Biochemist: The target is a polyketide cyclase from a Deltaproteobacteria bacterium, and the binder is a small designed protein of 89 residues.
Target sequence: MSFSDYHFTTHWKIQAAPEAIYRVLKDGHRYQEWWKPAYVRTEKIGEKKVRALVRALLPYTLKFTTELIREQPPRELELRSTGELEGRGLWVLTPDEGATDVHFYWDVRANKRLLRWLSFLLKPVFKRNHDWVMRQGEPLLQEEVRRRGG
Starting binder: NPEFERALRRFIRRWLVRRALRRGLFGGADDDESFRRALEAADDDDGASWAEYQERYPFLNLSALDEEDEEEFMRELAEFLRRWREEHQ

Here is the predicted structure of the unmutated complex.
């Protein structure tokens, strides 16, 4: 396993039905509307493809494209990432007494020369950048689901 | 380590500002004034000031580096890390 390979797991608890959450998570091109400041720009570039610019704690902006490669609504949503982060992401939604446990599995490799060097020298900081992005996402997802009437 | 992370961010921000001056990237009538203001923003522990500057000056971002600048950045980063370890060990 390369030092530029990352395997992140995140758990959120969202007060909404899985169907409402799934619809928000599937609309990747709208992440710039609610998942701020982390998602700087999201642009639909194909039926199931979104180009993303994601801000990190360090002064750099990650560029990658996600493609929906498997959909099992309302429970699973699987993505493939290409670009500066290359690999796969999987959202898993499990109902729990009127709420939903949301797990996100993010298995990626840093694909740009500078990012590989940063990963080698600063791996704990890169993990913290990811955690910062995801910690913001939980309350923002909760708010967005409510705004959409879920 | 929050102290290290703050020091690292400040180092990176200052490096980007100095690079911008060396490359003539500010593009204004008064590069010295733009440089001084950006340097003050780089030293500000409150990230709001820096975020404003990155929006106005997109080149203040590691993602904007060409290959030559990336190599120079990595050399200076390695030196920063060496000095940090010496001063905090």
Everything said here about structure or binding comes from computed predictions, not measurements. The first variant carries one mutation, asparagine 61 to aspartate, in a binder loop. Asn61 lies against the target's Tyr60 and hydrogen-bonds to both the side chain and the backbone of the target's Thr61. What does the change do?

Structural biologist: The variant is predicted to bind far better than the starting design, and it becomes the current lead. Asp61 keeps the contacts with Tyr60 and Thr61 and adds a salt bridge to the target's Arg55. Binder Gln54 also comes to rest on Arg55. As this is the only mutation, the gain belongs to it, and the likely reason is the new negative charge beside a target arginine.

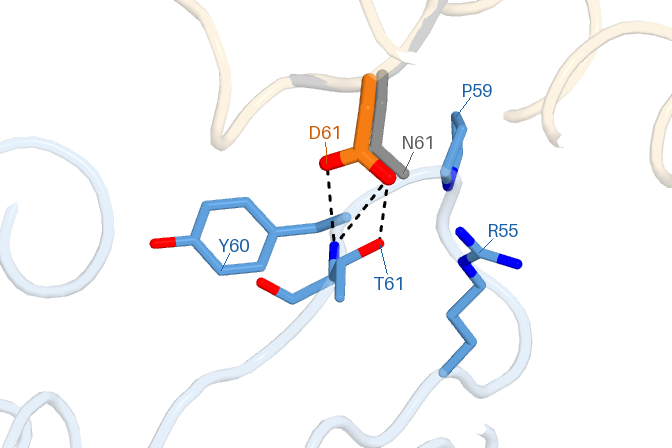
Asparagine 61 to aspartate, with the old side chain in gray, the new one in orange and the target's Arg55, Pro59, Tyr60 and Thr61 in blue. Dashes in these pictures mark polar contacts in a single prediction; the text counts only contacts that most of the models share.

Biochemist: Next come four mutations together: isoleucine 12 to methionine, aspartate 61 to lysine, glutamate 70 to methionine and phenylalanine 73 to threonine. Ile12, on helix 1, touches the target's Pro59. Asp61 holds Arg55, Tyr60 and Thr61. Glu70 and Phe73, on helix 4, both lie on the target's Leu114.

Structural biologist: This variant is predicted to bind far worse, so the current lead stays. The model no longer settles on a way to dock the binder, which leaves no new contacts to read. Lysine at 61 would put a positive charge near Arg55, a plausible part of the problem, but the four mutations can't be separated.

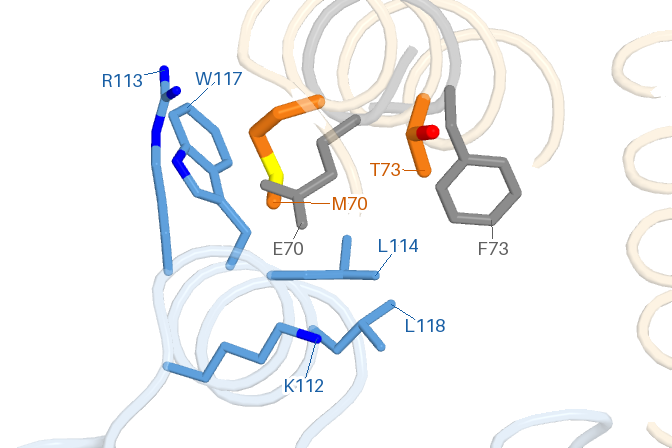
Glutamate 70 to methionine and phenylalanine 73 to threonine, laid onto the earlier design's pose, with the target's Lys112, Arg113, Leu114, Trp117 and Leu118.

Biochemist: Then arginine 9 to aspartate, aspartate 61 to methionine and glutamate 70 to asparagine. Arg9, on helix 1, only grazes the target's Leu57, while Asp61 and Glu70 have the contacts already described.

Structural biologist: It too is predicted to bind far worse than the current lead, which is kept. Again no reliable docked arrangement emerges. Methionine has no charge with which to replace the Asp61 salt bridge, and that may contribute, though the other two mutations could matter as much.

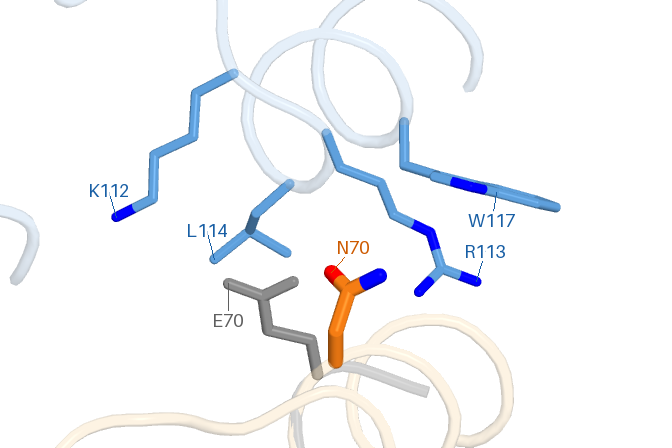
Glutamate 70 to asparagine, laid onto the earlier design's pose, with the target's Lys112, Arg113, Leu114 and Trp117.

Biochemist: What about isoleucine 12 to methionine with methionine 74 to glutamine and leucine 77 to phenylalanine? Met74, on helix 4, rests on the target's Leu114 and Trp117. Leu77, on the same helix, makes light contact with Leu118, Leu121 and Leu122.

Structural biologist: The predictions put this one far behind the current lead in binding, and the lead is unchanged. The binder's placement is lost once more. Glutamine brings a polar group to a greasy stretch of the target, which is a likely cost, but no single mutation can be blamed.

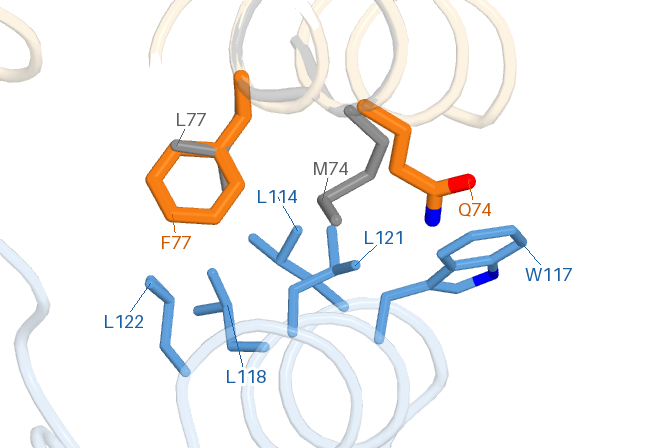
Methionine 74 to glutamine and leucine 77 to phenylalanine, laid onto the earlier design's pose, with the target's Leu114, Trp117, Leu118, Leu121 and Leu122.

Biochemist: Now a pair: leucine 8 to alanine on helix 1, and methionine 74 to leucine on helix 4. Leu8 sits against the target's Leu122 and Val125, and Met74 against Leu114 and Trp117.

Structural biologist: This variant is predicted to bind better, and both mutations carry forward in a new current lead. Leu74 keeps both of Met74's contacts, while Ala8 just reaches Leu122. Elsewhere, binder Glu5 gains Val125 and binder Leu62 gains Leu118, but binder Glu67 gives up a salt bridge with the target's Arg113. With gains and losses mixed, the contacts don't clearly explain the improvement.

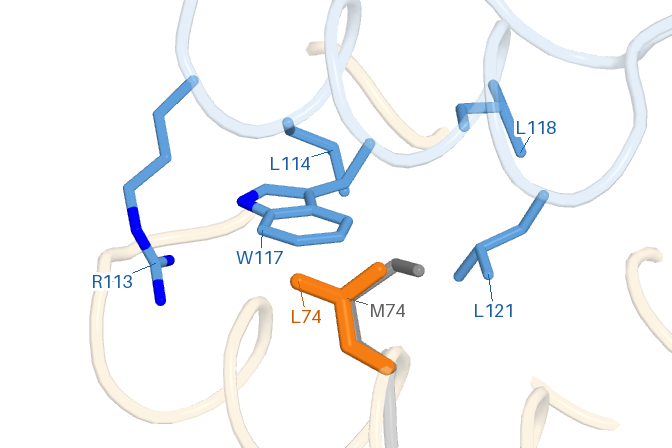
Methionine 74 to leucine, with the target's Arg113, Leu114, Trp117, Leu118 and Leu121.

Biochemist: Three more: alanine 38 to leucine on helix 2, and alanine 78 to leucine and leucine 81 to arginine on helix 4. Neither alanine has a lasting contact with the target. Leu81 lies on the target's Leu121.

Structural biologist: The trio is predicted to bind better than the current lead and replaces it. Leu78 now covers Leu121, and the Arg81 side chain hydrogen-bonds to that residue's backbone while still lying against it. Leu38 stays clear of the target. The salt bridge from Asp61 to Arg55 disappears, as does a contact between binder Trp50 and Pro59. The fuller grip on Leu121 may outweigh those losses, but the mutations aren't tested apart.

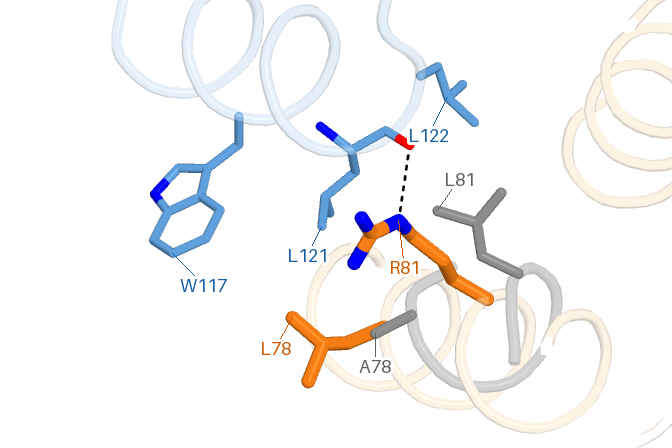
Leucine 81 to arginine and alanine 78 to leucine, with the target's Trp117, Leu121 and Leu122.

Biochemist: Suppose isoleucine 12 becomes phenylalanine and arginine 81 becomes methionine. Ile12 still touches Pro59, and Arg81 has its hydrogen bond to the backbone of Leu121.

Structural biologist: That variant is predicted to bind far worse, so the current lead holds. No dependable pose comes out of the model. Methionine can't supply arginine's hydrogen bond, and phenylalanine may be too bulky at 12; the pair leaves the shares unknown.

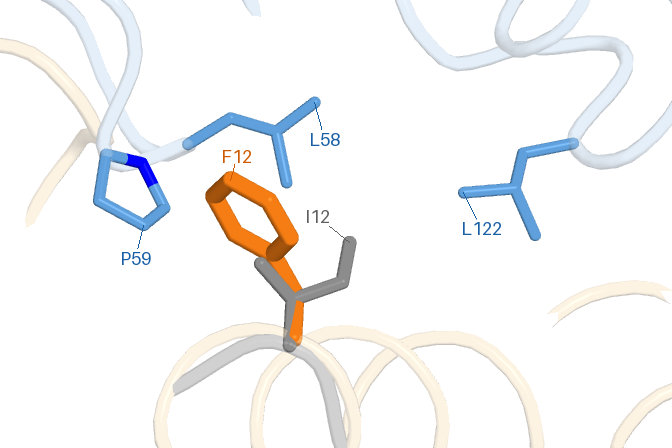
Isoleucine 12 to phenylalanine, laid onto the earlier design's pose, with the target's Leu58, Pro59 and Leu122.

Biochemist: Arginine 81 changes again, this time to leucine, alongside serine 49 to lysine on helix 3 and phenylalanine 73 to isoleucine on helix 4. Ser49 touches the target's Trp132, and Phe73 covers Leu114 and Leu118.

Structural biologist: It is predicted to bind worse than the current lead, which remains in place. Leu81 still lies on Leu121 but without the hydrogen bond. Ile73 has only a faint contact with Leu114, and Lys49 has no stable one. The smaller, non-aromatic side chain at 73 probably covers less of the target, though all three mutations could contribute.

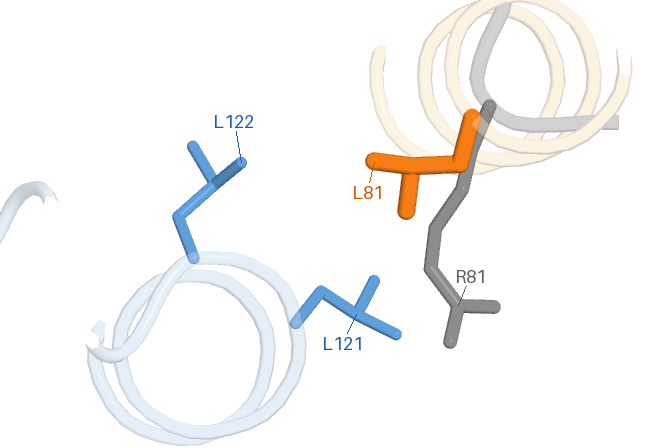
Arginine 81 to leucine, with the target's Leu121 and Leu122.

Biochemist: And serine 49 to threonine with glutamate 67 to isoleucine? Ser49 touches Trp132, while Glu67, on helix 4, has no lasting target contact in this lead.

Structural biologist: This pair is predicted to bind far worse, and the current lead stays. Thr49 loses Trp132, and Ile67 gains nothing. One lost contact seems too little to account for so large a drop, so the contacts leave it unexplained.

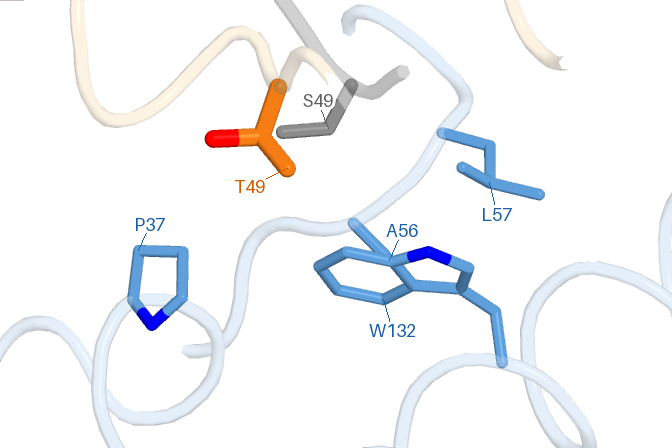
Serine 49 to threonine, with the target's Pro37, Ala56, Leu57 and Trp132.

Biochemist: Four mutations next: arginine 9 to leucine, isoleucine 12 to leucine and leucine 16 to valine on helix 1, plus alanine 48 to lysine on helix 3. Arg9 lies on the target's Leu57, Ile12 and Leu16 both lie on Pro59, and Ala48 is at the edge of Leu57.

Structural biologist: Together they are predicted to bind better, and all four enter the new current lead. Leu9 reaches Leu57, Leu58 and Val125, Leu12 adds Leu122 to Pro59, and Val16 keeps Pro59. Lys48 has no stable contact. Ser49 loses Trp132 here too, so that contact isn't essential. A nonpolar side chain at 9 suits its nonpolar neighbors, a likely help, although the four aren't separated.

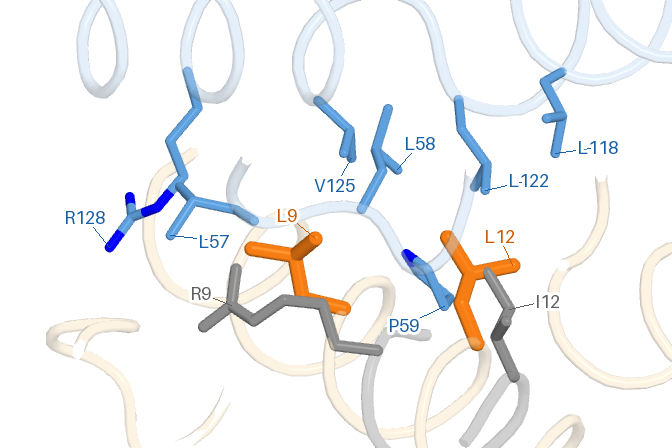
Arginine 9 to leucine and isoleucine 12 to leucine, with the target's Leu57, Leu58, Pro59, Leu118, Leu122, Val125 and Arg128.

Biochemist: A single mutation now, glutamine 54 to phenylalanine on helix 3. Gln54 rests on the target's Arg55.

Structural biologist: The variant is predicted to bind worse than the current lead, so glutamine stays. Phe54 actually touches more of the target: Arg55, Pro59 and Tyr60. Around it, though, binder Ala51 loses Trp132, Glu5 loses Val125, and a hydrogen bond from the backbone of Asp46 to Trp132 gives way to one from Gly47. The bulky ring may disturb its surroundings more than its own contacts repay.

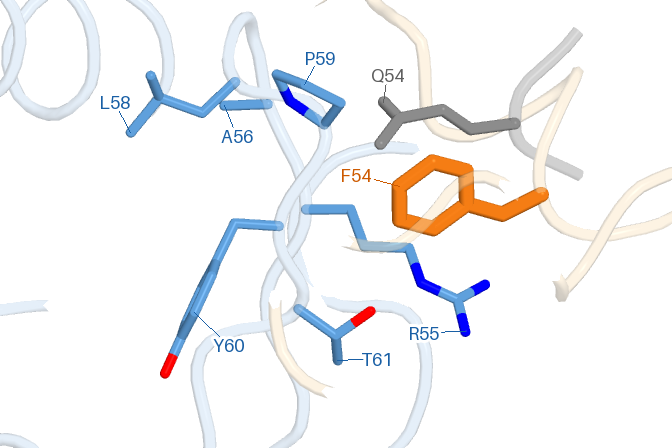
Glutamine 54 to phenylalanine, with the target's Arg55, Ala56, Leu58, Pro59, Tyr60 and Thr61.

Biochemist: Another single mutation: leucine 9 to isoleucine, where leucine covers Leu57, Leu58 and Val125.

Structural biologist: It is predicted to bind about as well as the current lead, which is kept. Ile9 holds Leu57 and Val125 but drops Leu58, and binder Phe4 loses the target's Pro124. The two side chains are alike in size and greasiness, which probably explains the small effect.

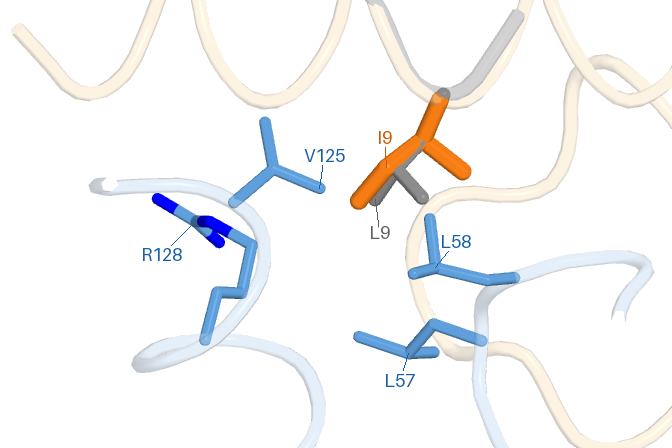
Leucine 9 to isoleucine, with the target's Leu57, Leu58, Val125 and Arg128.

Biochemist: Consider arginine 13 to glutamate, valine 16 to asparagine, tryptophan 50 to glutamate and glutamine 54 to phenylalanine. Arg13 hydrogen-bonds through its side chain to the backbone of Leu57 and lies on Pro59. Val16 and Trp50 also lie on Pro59, and Gln54 on Arg55.

Structural biologist: The set is predicted to bind far worse, leaving the current lead in place. The model can't place this binder with any certainty. Phenylalanine 54 is already unfavorable alone, and trading Val16 and Trp50 for polar or charged groups probably strips nonpolar cover from Pro59. How the damage divides is unknown.

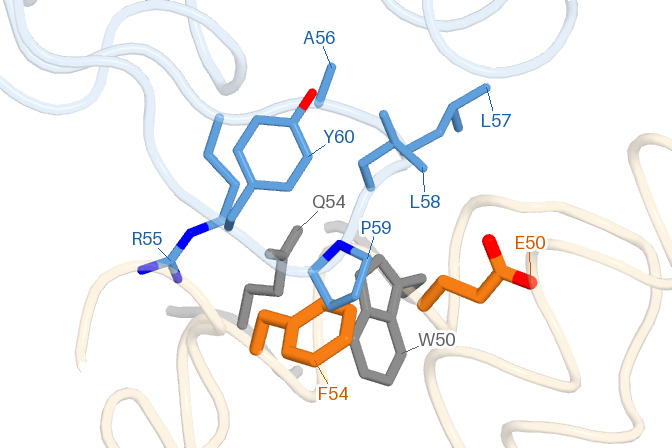
Glutamine 54 to phenylalanine and tryptophan 50 to glutamate, with the target's Arg55, Ala56, Leu57, Leu58, Pro59 and Tyr60.

Biochemist: How does glutamate 55 to proline, on helix 3, fare with leucine 78 to valine, on helix 4? Glu55 just brushes the target's Pro37, and Leu78 covers Leu121.

Structural biologist: No real change: the pair is predicted to bind about equally well, and the current lead is retained. Pro55 leaves Pro37, and Val78 has only slight contact with Trp117 and Leu121. Valine is smaller but still nonpolar, which may be why the trimming costs little.

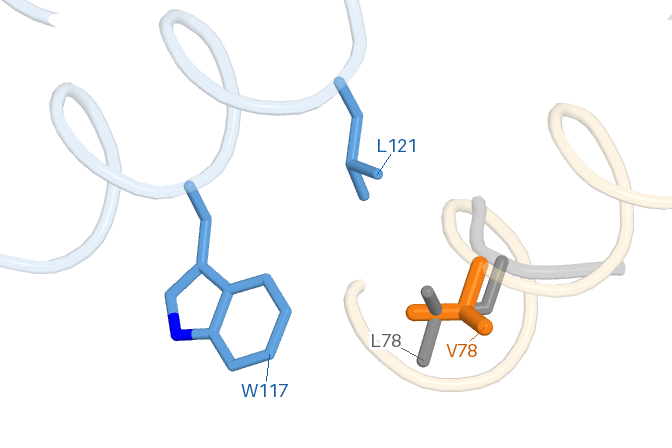
Leucine 78 to valine, with the target's Trp117 and Leu121.

Biochemist: Then tryptophan 50 to valine, glutamate 55 to valine and aspartate 61 to tyrosine. Trp50 lies on Pro59, Glu55 grazes Pro37, and Asp61 touches Tyr60 and hydrogen-bonds to the side chain and backbone of Thr61.

Structural biologist: This one is predicted to bind far worse than the current lead, which doesn't change. Tyr61 lies on Arg55, Pro59 and Tyr60 but makes neither hydrogen bond to Thr61. Val50 and Val55 have no stable contacts, and Asp46 and Ala51 both lose Trp132. Losing the polar hold on Thr61 is a likely factor, but the mutations come as a group.

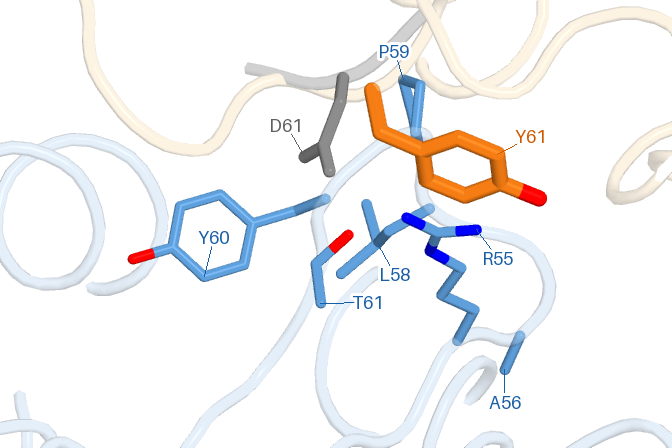
Aspartate 61 to tyrosine, with the target's Arg55, Ala56, Leu58, Pro59, Tyr60 and Thr61.

Biochemist: Next, leucine 12 to tryptophan, arginine 13 to tyrosine, glutamate 70 to tyrosine and phenylalanine 80 to isoleucine. Leu12 covers Pro59 and Leu122, Arg13 holds Leu57 and Pro59, Glu70 lies on Leu114, and Phe80, on helix 4, skims Leu122.

Structural biologist: The predictions have it binding far worse, and the current lead remains. The docked position is again unresolved. Tryptophan is much larger than leucine and may not fit at 12, but three other mutations accompany it.

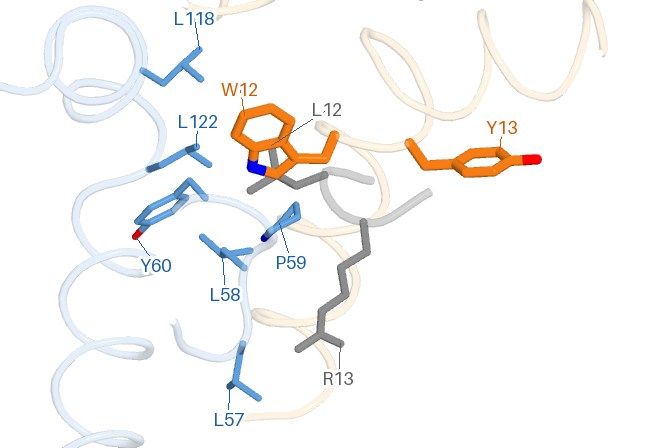
Leucine 12 to tryptophan and arginine 13 to tyrosine, with the target's Leu57, Leu58, Pro59, Tyr60, Leu118 and Leu122.

Biochemist: What if phenylalanine 4, on helix 1, and glutamate 70, on helix 4, both become valine? Phe4 covers the target's Leu122 and Pro124, and Glu70 lies on Leu114.

Structural biologist: The double variant is predicted to bind far worse, so neither mutation is adopted. No trustworthy pose survives. Valine is much smaller than phenylalanine and probably covers less at 4, yet the change at 70 could be equally responsible.

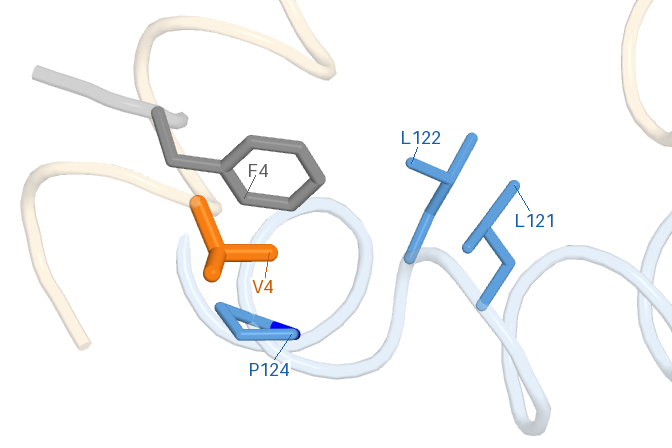
Phenylalanine 4 to valine, with the target's Leu121, Leu122 and Pro124.

Biochemist: And arginine 13 to tyrosine with glutamine 54 to aspartate? Arg13 has its hydrogen bond to the backbone of Leu57 and its contact with Pro59; Gln54 rests on Arg55.

Structural biologist: That pair is predicted to bind far worse than the current lead, which stands. The binder shifts on the target. Tyr13 keeps Pro59 but not the hydrogen bond to Leu57, and Asp54 has only marginal contact with Arg55. Losing arginine's polar hold probably matters, though the effect of Asp54 can't be subtracted.

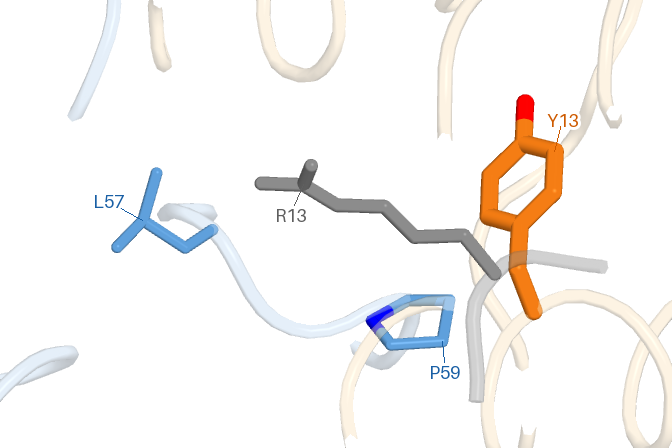
Arginine 13 to tyrosine, with the target's Leu57 and Pro59.

Biochemist: Which design finishes as the best, then?

Structural biologist: The one that brought in Leu9, Leu12, Val16 and Lys48. It also carries Ala8, Leu38, Asp61, Leu74, Leu78 and Arg81, and it is predicted to bind far better than the starting design.
Final binder: NPEFERAALRFLRRWVVRRALRRGLFGGADDDESFRRLLEAADDDDGKSWAEYQERYPFLDLSALDEEDEEEFLRELLEFRRRWREEHQ

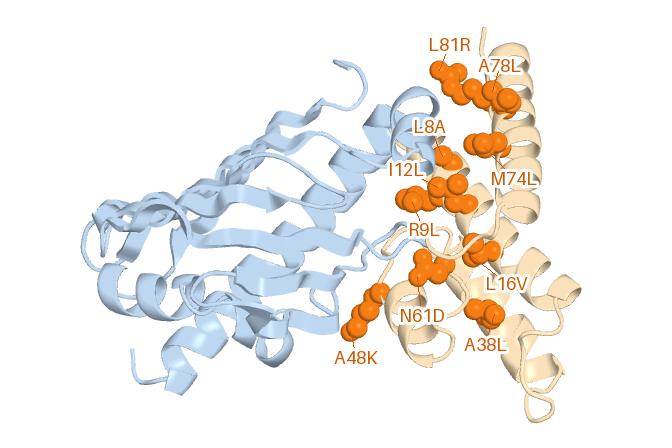
The whole final complex, with the target in pale blue, the binder in pale orange and the side chains that differ from the start as orange spheres.

Biochemist: What does this target want from a binder?

Structural biologist: The predictions favor two largely nonpolar helices and a polar loop. On helix 1, positions 4, 9, 12 and 16 face the target's Leu57, Leu58, Pro59, Leu122, Pro124 and Val125. Phenylalanine serves at 4, leucine or isoleucine at 9, and leucine at 12, where methionine, phenylalanine and tryptophan appear only in failing groups. Valine suffices at 16. Arginine is the choice at 13, for its hold on the backbone of Leu57.

On helix 4, phenylalanine 73 and leucines 74 and 77 cover the target's Leu114, Trp117, Leu118, Leu121 and Leu122. Leucine or valine works at 78, and arginine looks best at 81. Glutamate 70 is worth keeping: all four replacements fare far worse, though never alone.

In the loop, aspartate at 61 has the firmest support, since it beats asparagine in a direct comparison. Its lasting role is the hydrogen bonding to Thr61, because the salt bridge to Arg55 is absent from the final model. On helix 3, tryptophan at 50 covers Pro59, and glutamine at 54 is predicted to beat phenylalanine outright.

The things to avoid are polar groups on the nonpolar helix faces, oversized side chains at 12, and loss of the polar hold at 61. Most of these cautions rest on grouped mutations, so they are leanings to test one at a time.